The target is a hemerythrin domain-containing protein from Wohlfahrtiimonas.

Target sequence: MKRDPRLIEFSREHHSALKLGLLIKNSDDLPLLIKEIKKAKGMLLNHFAEEETDLLSIMNEMNSPNLVAQFESDHKQLRAYLHQSELALDDVKAFGALLTSHSRFEEKELFQAIQAYWAETETGNQ

Starting minibinder sequence: QSKKSSKSKSAKKKKALKQIKKIYKMLKEKRDLKKAKKLIKKLFKQLNIDQDYFDAADFDDDDDDDDEEYIYELYFLIEFLLILLLFKQ

Backbone model:
Amino acid sequence: MKRDPRLIEFSREHHSALKLGLLIKNSDDLPLLIKEIKKAKGMLLNHFAEEETDLLSIMNEMNSPNLVAQFESDHKQLRAYLHQSELALDDVKAFGALLTSHSRFEEKELFQAIQAYWAETETGNQ
Amino acid sequence: QSKKSSKSKSAKKKKALKQIKKIYKMLKEKRDLKKAKKLIKKLFKQLNIDQDYFDAADFDDDDDDDDEEYIYELYFLIEFLLILLLFKQ
């Protein structure tokens, strides 16, 4: 299914998140990883806020409480990592793993469900 | 590390980088994009990279307007390969 124009920018931000997660998975250079996380922090925090602003009401209309629960729980945990002033390597590795699984959850499950919902509700006889 | 093992890894990395350069030229010139995707998938397999990273790209192979977004996904995968080649332990 082609990505809906309303979700394209979120998906491009997920690609940046997935690249960061891959770097974290494949490096133990803590100063490098902290630098890269700090570079991404503003984009990631804005990404979470914009998704909450644009998508939560849609997810509630879909009556998808499990998707909402995972979405909000992941965002809360990711924000907690990003607001820590010091991250040990283990914290960085946990953050990278969560960032990866969350980005994949949104691409593979959440955005697919939202697009199916839009296709059903906006085009009429589907 | 054996000298033979270290030399084999360097040759494999160099060959992969040459392939990536060819693919990058195809993307820049906006030609043979489906062939470029197949070459990238082959590189993921040859380098023993988890197929889940290739599947992270959202392709619609049947699309009639896949020029811009299709190219974006291919660049995303190329950057993935570069990260792995430069940082893989």

Every structure and binding outcome here, however plausible, is computed rather than measured.

## Round 1

Problem: Binder Tyr53 and Phe76 lie in helices 3 and 4, their contacts unknown because the starting design has no reliable placement. Claim: Y53H/F76K binds better than this parent. Agree or disagree?

Solution: Disagree; predicted binding is worse. Two large aromatic side chains turn more polar, but the variant is also unplaced, so contacts offer no explanation.

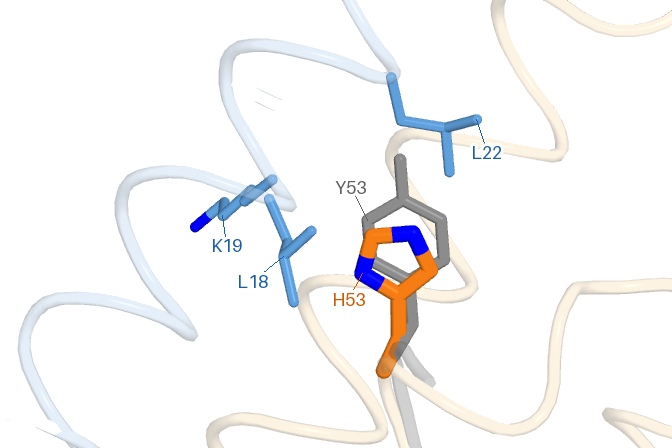
Y53H near target Leu18, Lys19 and Leu22, with the parent overlaid on the variant's pose (old side chain gray, new orange, target blue). The close-ups each come from a single predicted structure, whose polar contacts are dashed; the text goes by what most predictions agree on, which may be fewer bonds.

## Round 2

Problem: E69I/F87Y removes a charge and adds a hydroxyl in binder helix 4, at sites with unknown partners. Is the variant a poorer binder than the parent?

Solution: Yes, it is predicted to be poorer. Its docking remains uncertain, as does the cause.

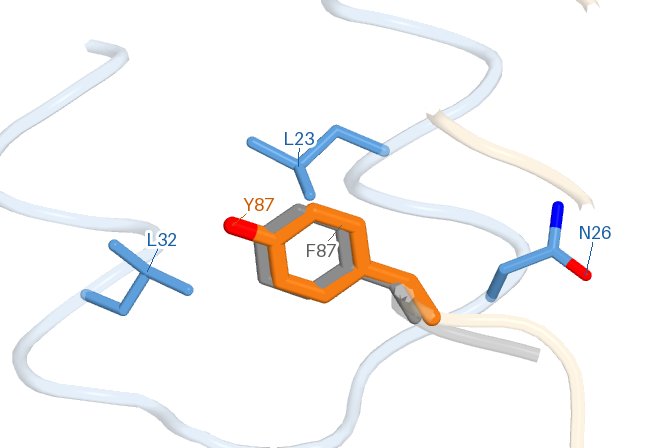
F87Y near target Leu23, Asn26 and Leu32.

## Round 3

Problem: D63T/F76I replaces a binder loop acid and a helix 4 ring, neither with established contacts. Is it worth pursuing?

Solution: No, modelled binding worsens, again without a dependable pose to show why.

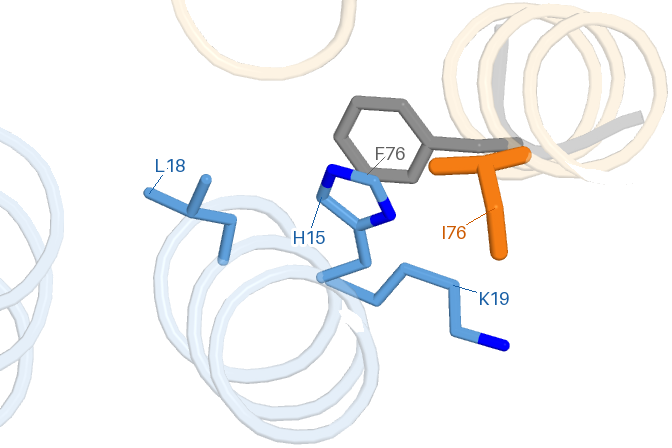
F76I near target His15, Leu18 and Lys19.

## Round 4

Problem: D62E/L84V lengthens a loop acid and shortens a helix 4 side chain in the unplaced parent. Would the variant outcompete it?

Solution: Yes, plausibly: predicted binding is far better, and it becomes the parent. Binder Val84 grazes target Leu22 and Asn26, while Glu62 finds no lasting partner. Valine may let the helix sit closer, but such light contacts hardly explain the gain.

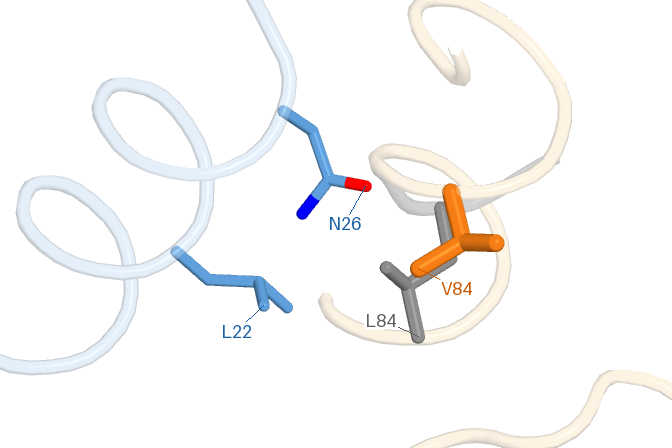
L84V near target Leu22 and Asn26.

## Round 5

Problem: Binder Leu39, in helix 2, makes no consistent target contact; Ala56, in helix 3, brushes target His15 and Leu18. Make a call on L39Q/A56M: keep, cut or indifferent?

Solution: Keep; predicted binding improves. Binder Met56 nestles against target Leu18, Arg104, Glu107 and Lys108, while Gln39 stays uninvolved. Binder Asp58 also hydrogen-bonds to target Arg3's backbone, and Val84 settles onto target Leu22. Methionine's longer reach probably helps, though neither change is tested alone.

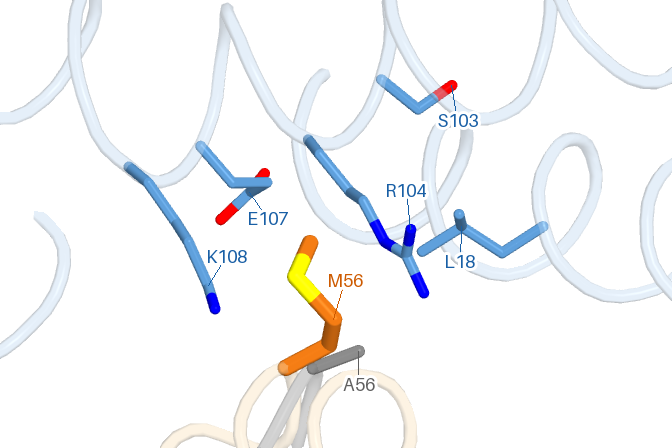
A56M near target Leu18, Arg104, Glu107 and Lys108.

## Round 6

Problem: In binder helix 4, Tyr72 rests against target Arg12 and His15, hydrogen-bonding to the latter, which binder Glu73 skims. Claim: Y72L/E73D beats the parent. Agree or disagree?

Solution: Disagree; computed binding is far worse. Binder Leu72 disengages, and Asp58 loses its hydrogen bond. Binder Asp73 forms a salt bridge with target Arg12, and Asp61 meets target Lys2, apparently without compensating. Either change could be responsible.

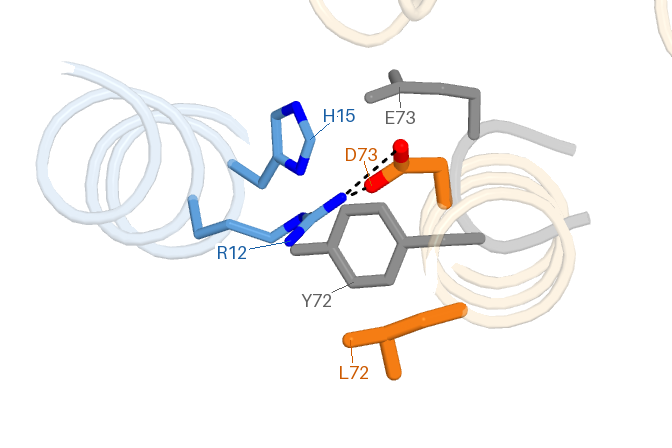
Y72L/E73D near target Arg12 and His15.

## Round 7

Problem: Binder Phe80, in helix 4, covers target Leu18, Lys19 and Leu22; binder loop residue Lys88 leans on target Asn26. Is F80L/K88R a poorer binder than the parent?

Solution: No, it is predicted to be better, and both changes stay. Binder Leu80 retains target Lys19 and Leu22, while binder Phe76 takes over target Leu18. Binder Arg88 hydrogen-bonds to target Asn26. These gains seem to outweigh losing binder Tyr72's hydrogen bond and Asp52's salt bridge to target Lys108.

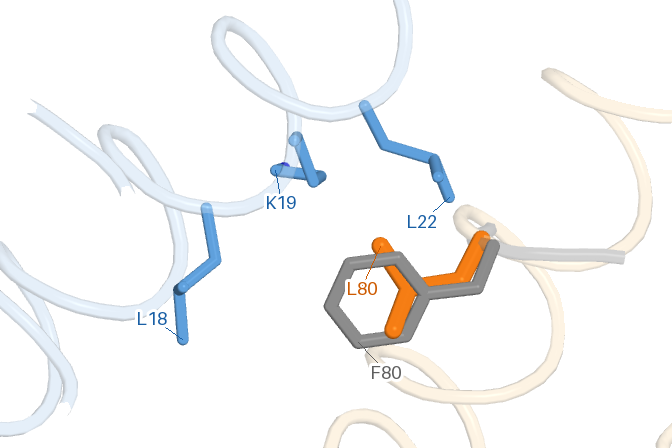
F80L near target Leu18, Lys19 and Leu22.

## Round 8

Problem: Binder Tyr53 sits against target Leu22 and Thr100, and Ile83, in binder helix 4, against target Lys19, Leu22 and Leu23. Is Y53K/I83E worth pursuing?

Solution: No, predicted binding falls sharply, and the binder can no longer be placed reliably. Burying charges against leucines is likely costly, because they must shed water without gaining polar partners.

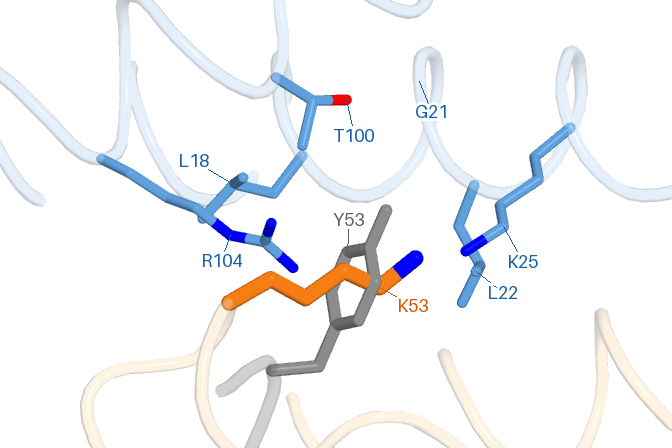
Y53K, overlaid on the parent's pose, near target Leu18, Leu22, Thr100 and Arg104.

## Round 9

Problem: Binder Asp52, in helix 3, just reaches target Arg104; binder Tyr72 still contacts target Arg12 and His15. Would D52E/Y72N outcompete the parent?

Solution: Plausibly not; they are predicted to be evenly matched, so the parent stays. Binder Asn72 lets go of the target, while Glu52 forms a salt bridge with target Arg104, and binder Tyr53 and Met56 add contacts. Gains may offset losses, or the tyrosine may be dispensable.

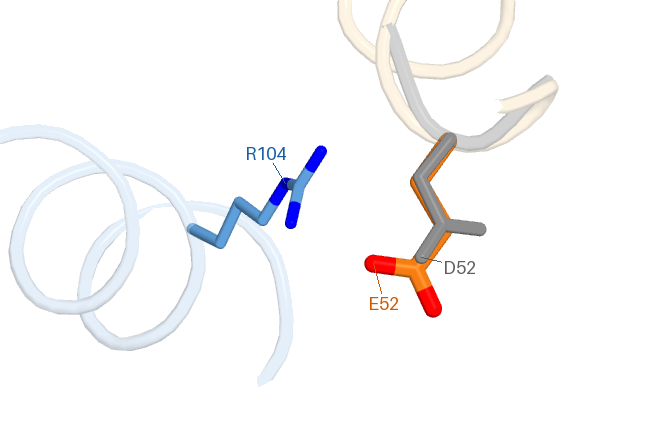
D52E near target Arg104.

## Round 10

Problem: Binder Phe76 spans target His15, Leu18 and Lys19; the binder's terminal Gln89 grazes target Asn26. For F76I/Q89R: keep, cut or indifferent?

Solution: Cut; modelled binding worsens greatly. Binder Ile76 holds only target His15, though Arg89 gains a salt bridge to target Asp28. An ion pair at the chain's end probably cannot replace the ring's broad coverage.

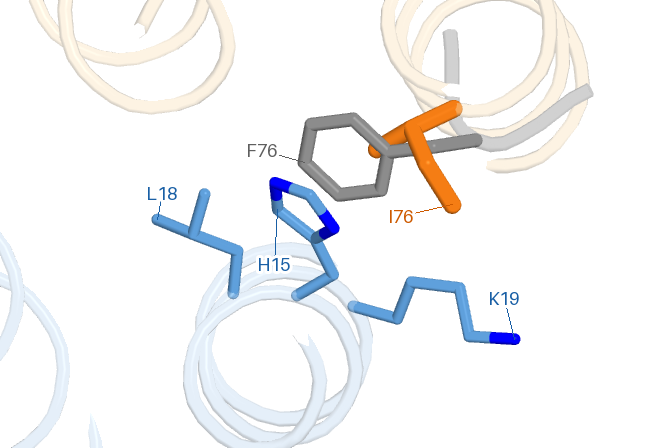
F76I beside target His15, Leu18 and Lys19.

## Round 11

Problem: Binder Phe76 and Leu80 together cover target His15, Leu18, Lys19 and Leu22. Claim: F76P/L80I binds better than the parent. Agree or disagree?

Solution: Disagree; expected binding is far worse, and no trustworthy pose remains. Proline lacks the backbone hydrogen-bond donor a helix needs and may distort helix 4; isoleucine's branching could also hinder packing.

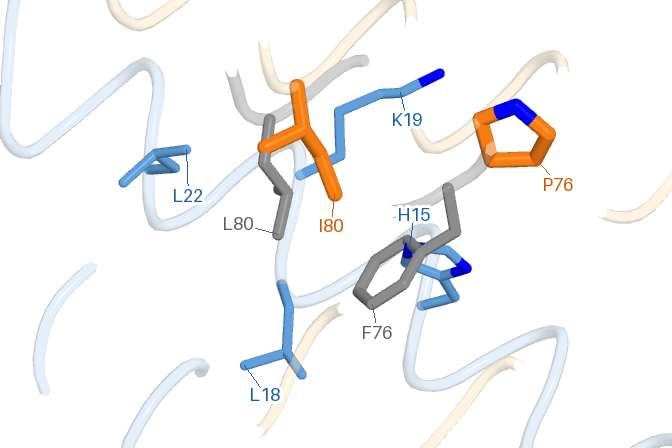
F76P/L80I near target His15, Leu18, Lys19 and Leu22.

## Round 12

Problem: Binder Glu73 now hydrogen-bonds to target His15, and binder Phe87 lies on target Leu23 and Leu32. Is E73H/F87T a poorer binder than the parent?

Solution: Yes, predicted binding weakens. Binder His73 touches target His15 without that bond, and Thr87 merely brushes target Leu23 and Asn26. The lost bond and thinner packing may both matter, although contacts also shift elsewhere.

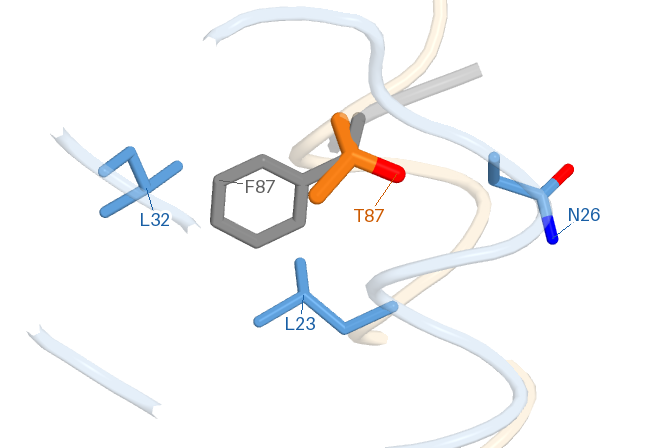
F87T near target Leu23, Asn26 and Leu32.

## Round 13

Problem: Binder Met56 contacts target Leu18, Arg104, Glu107 and Lys108; binder Phe76 shares that leucine and adds target His15 and Lys19. Is M56E/F76S worth pursuing?

Solution: No, computed binding is much worse. Binder Glu56 has no stable partner, and Ser76 retains only target His15. Uncovering target Leu18 is a likely cause, and target Glu107 may repel the new acid.

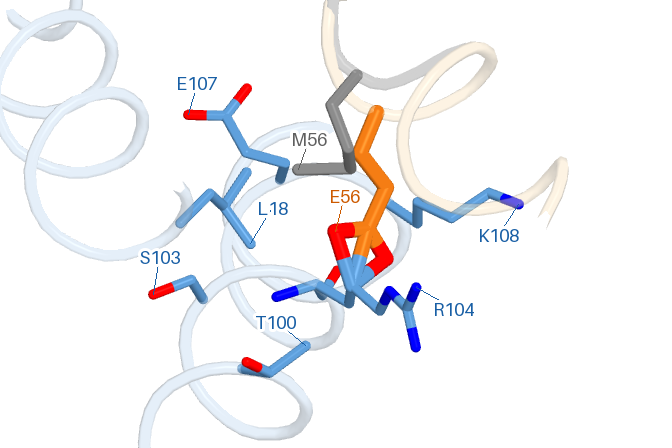
M56E near target Leu18, Arg104, Glu107 and Lys108.

## Round 14

Problem: Binder Tyr72 meets target Arg12 and His15, and binder Leu80 meets target Lys19 and Leu22. Would Y72K/L80F outcompete the parent?

Solution: No, it is predicted to lose. Binder Lys72 puts positive charge beside target Arg12, while Phe80 regains target Leu18 and binder Phe76 loses it. Repulsion and crowding between the rings are both plausible reasons.

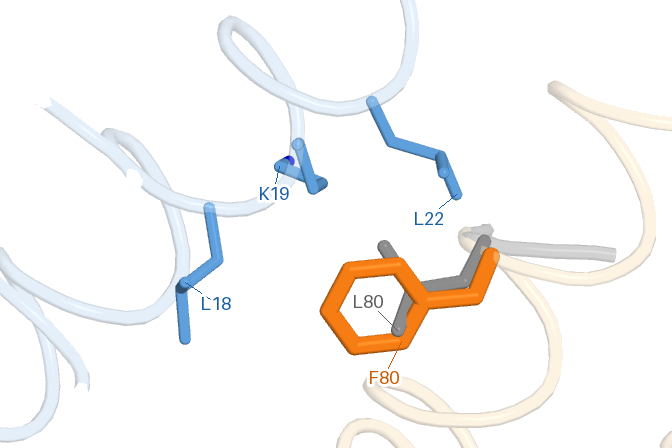
L80F near target Leu18, Lys19 and Leu22.

## Round 15

Problem: Binder loop residue Ala57 has no regular target partner, while Phe87 covers target Leu23 and Leu32. Your call on A57F/F87H: keep, cut or indifferent?

Solution: Keep; predicted binding improves. Binder Phe57 fits against target His14, His15, Leu18 and Glu107, while His87 retains target Leu23. Binder Tyr53 shifts onto target Leu18, and Asp52 recovers its salt bridge to target Lys108. The added ring plausibly drives the gain, but the changes are not separated.

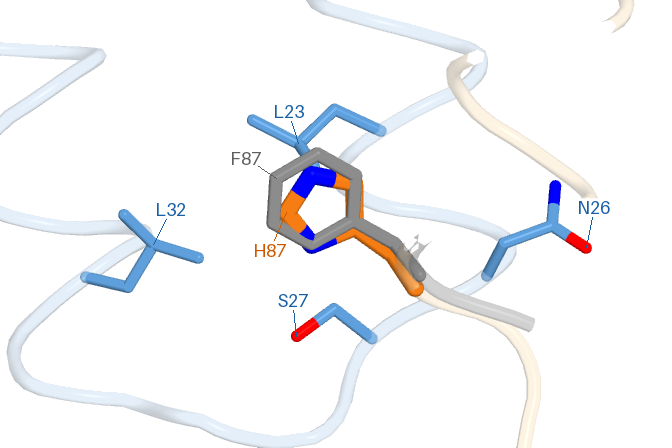
F87H near target Leu23, Asn26, Ser27 and Leu32.

## Round 16

Problem: Neither binder Lys7, in helix 1, nor Ile78, in helix 4, steadily engages the target. Claim: K7A/I78L binds better than the parent. Agree or disagree?

Solution: Disagree; predicted binding is about equal, and the parent stays. Both replacements remain outside the interface, which probably explains the tie.

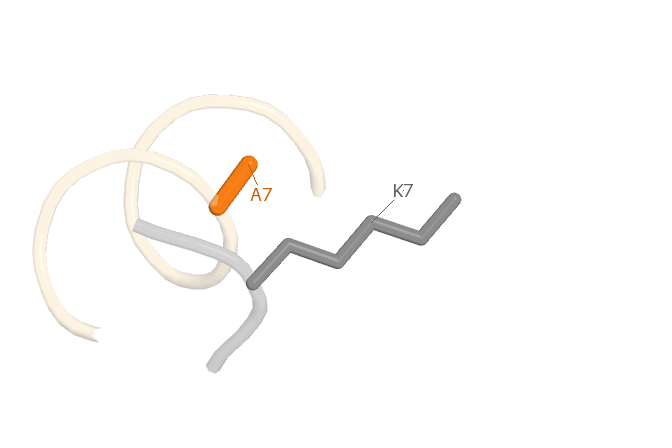
K7A, with no target residue close enough to draw.

## What the target wants

The best design carries L39Q/A56M/A57F/D62E/F80L/L84V/F87H/K88R. It has a confidently modelled interface and is predicted to bind far better than the start.

Final sequence: QSKKSSKSKSAKKKKALKQIKKIYKMLKEKRDLKKAKKQIKKLFKQLNIDQDYFDMFDFDDEDDDDDEEYIYELYFLIELLLIVLLHRQ

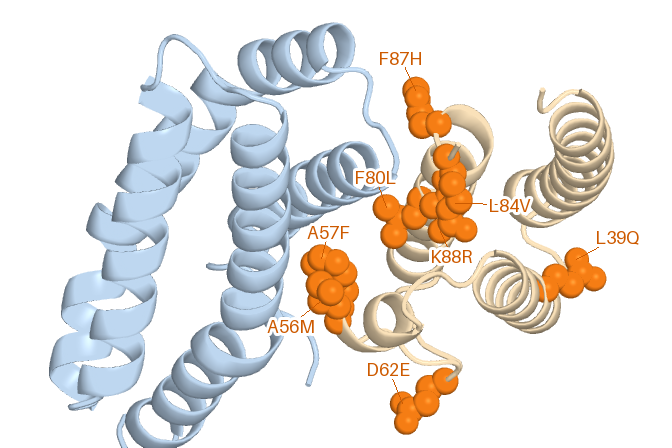
The final complex, with the target pale blue, the binder pale orange and changed side chains as orange spheres.

The predictions favor hydrophobic coverage of the target helix bearing His15, Leu18, Lys19, Leu22 and Leu23. Binder Tyr53, Phe57 and Phe76 supply aromatic rings around target Leu18, joined by flexible binder Met56. Aliphatic binder Leu80, Ile83 and Val84 cover target Leu22, and binder His87 lays a ring on target Leu23.

Around this core, they favor complementary polar groups. Binder Asp50 and Asp52 pair with target Arg104, Asp52 also with target Lys108, and binder Glu79 with target Lys19. Binder Asp58, Glu73 and Arg88 hydrogen-bond to the target's Met1 backbone, His15 and Asn26, respectively.

Because changes come in pairs, single-position lessons are inferences. Still, the predictions argue against charges in the hydrophobic core, a positive residue beside target Arg12, proline within binder helix 4 and giving up binder Phe76.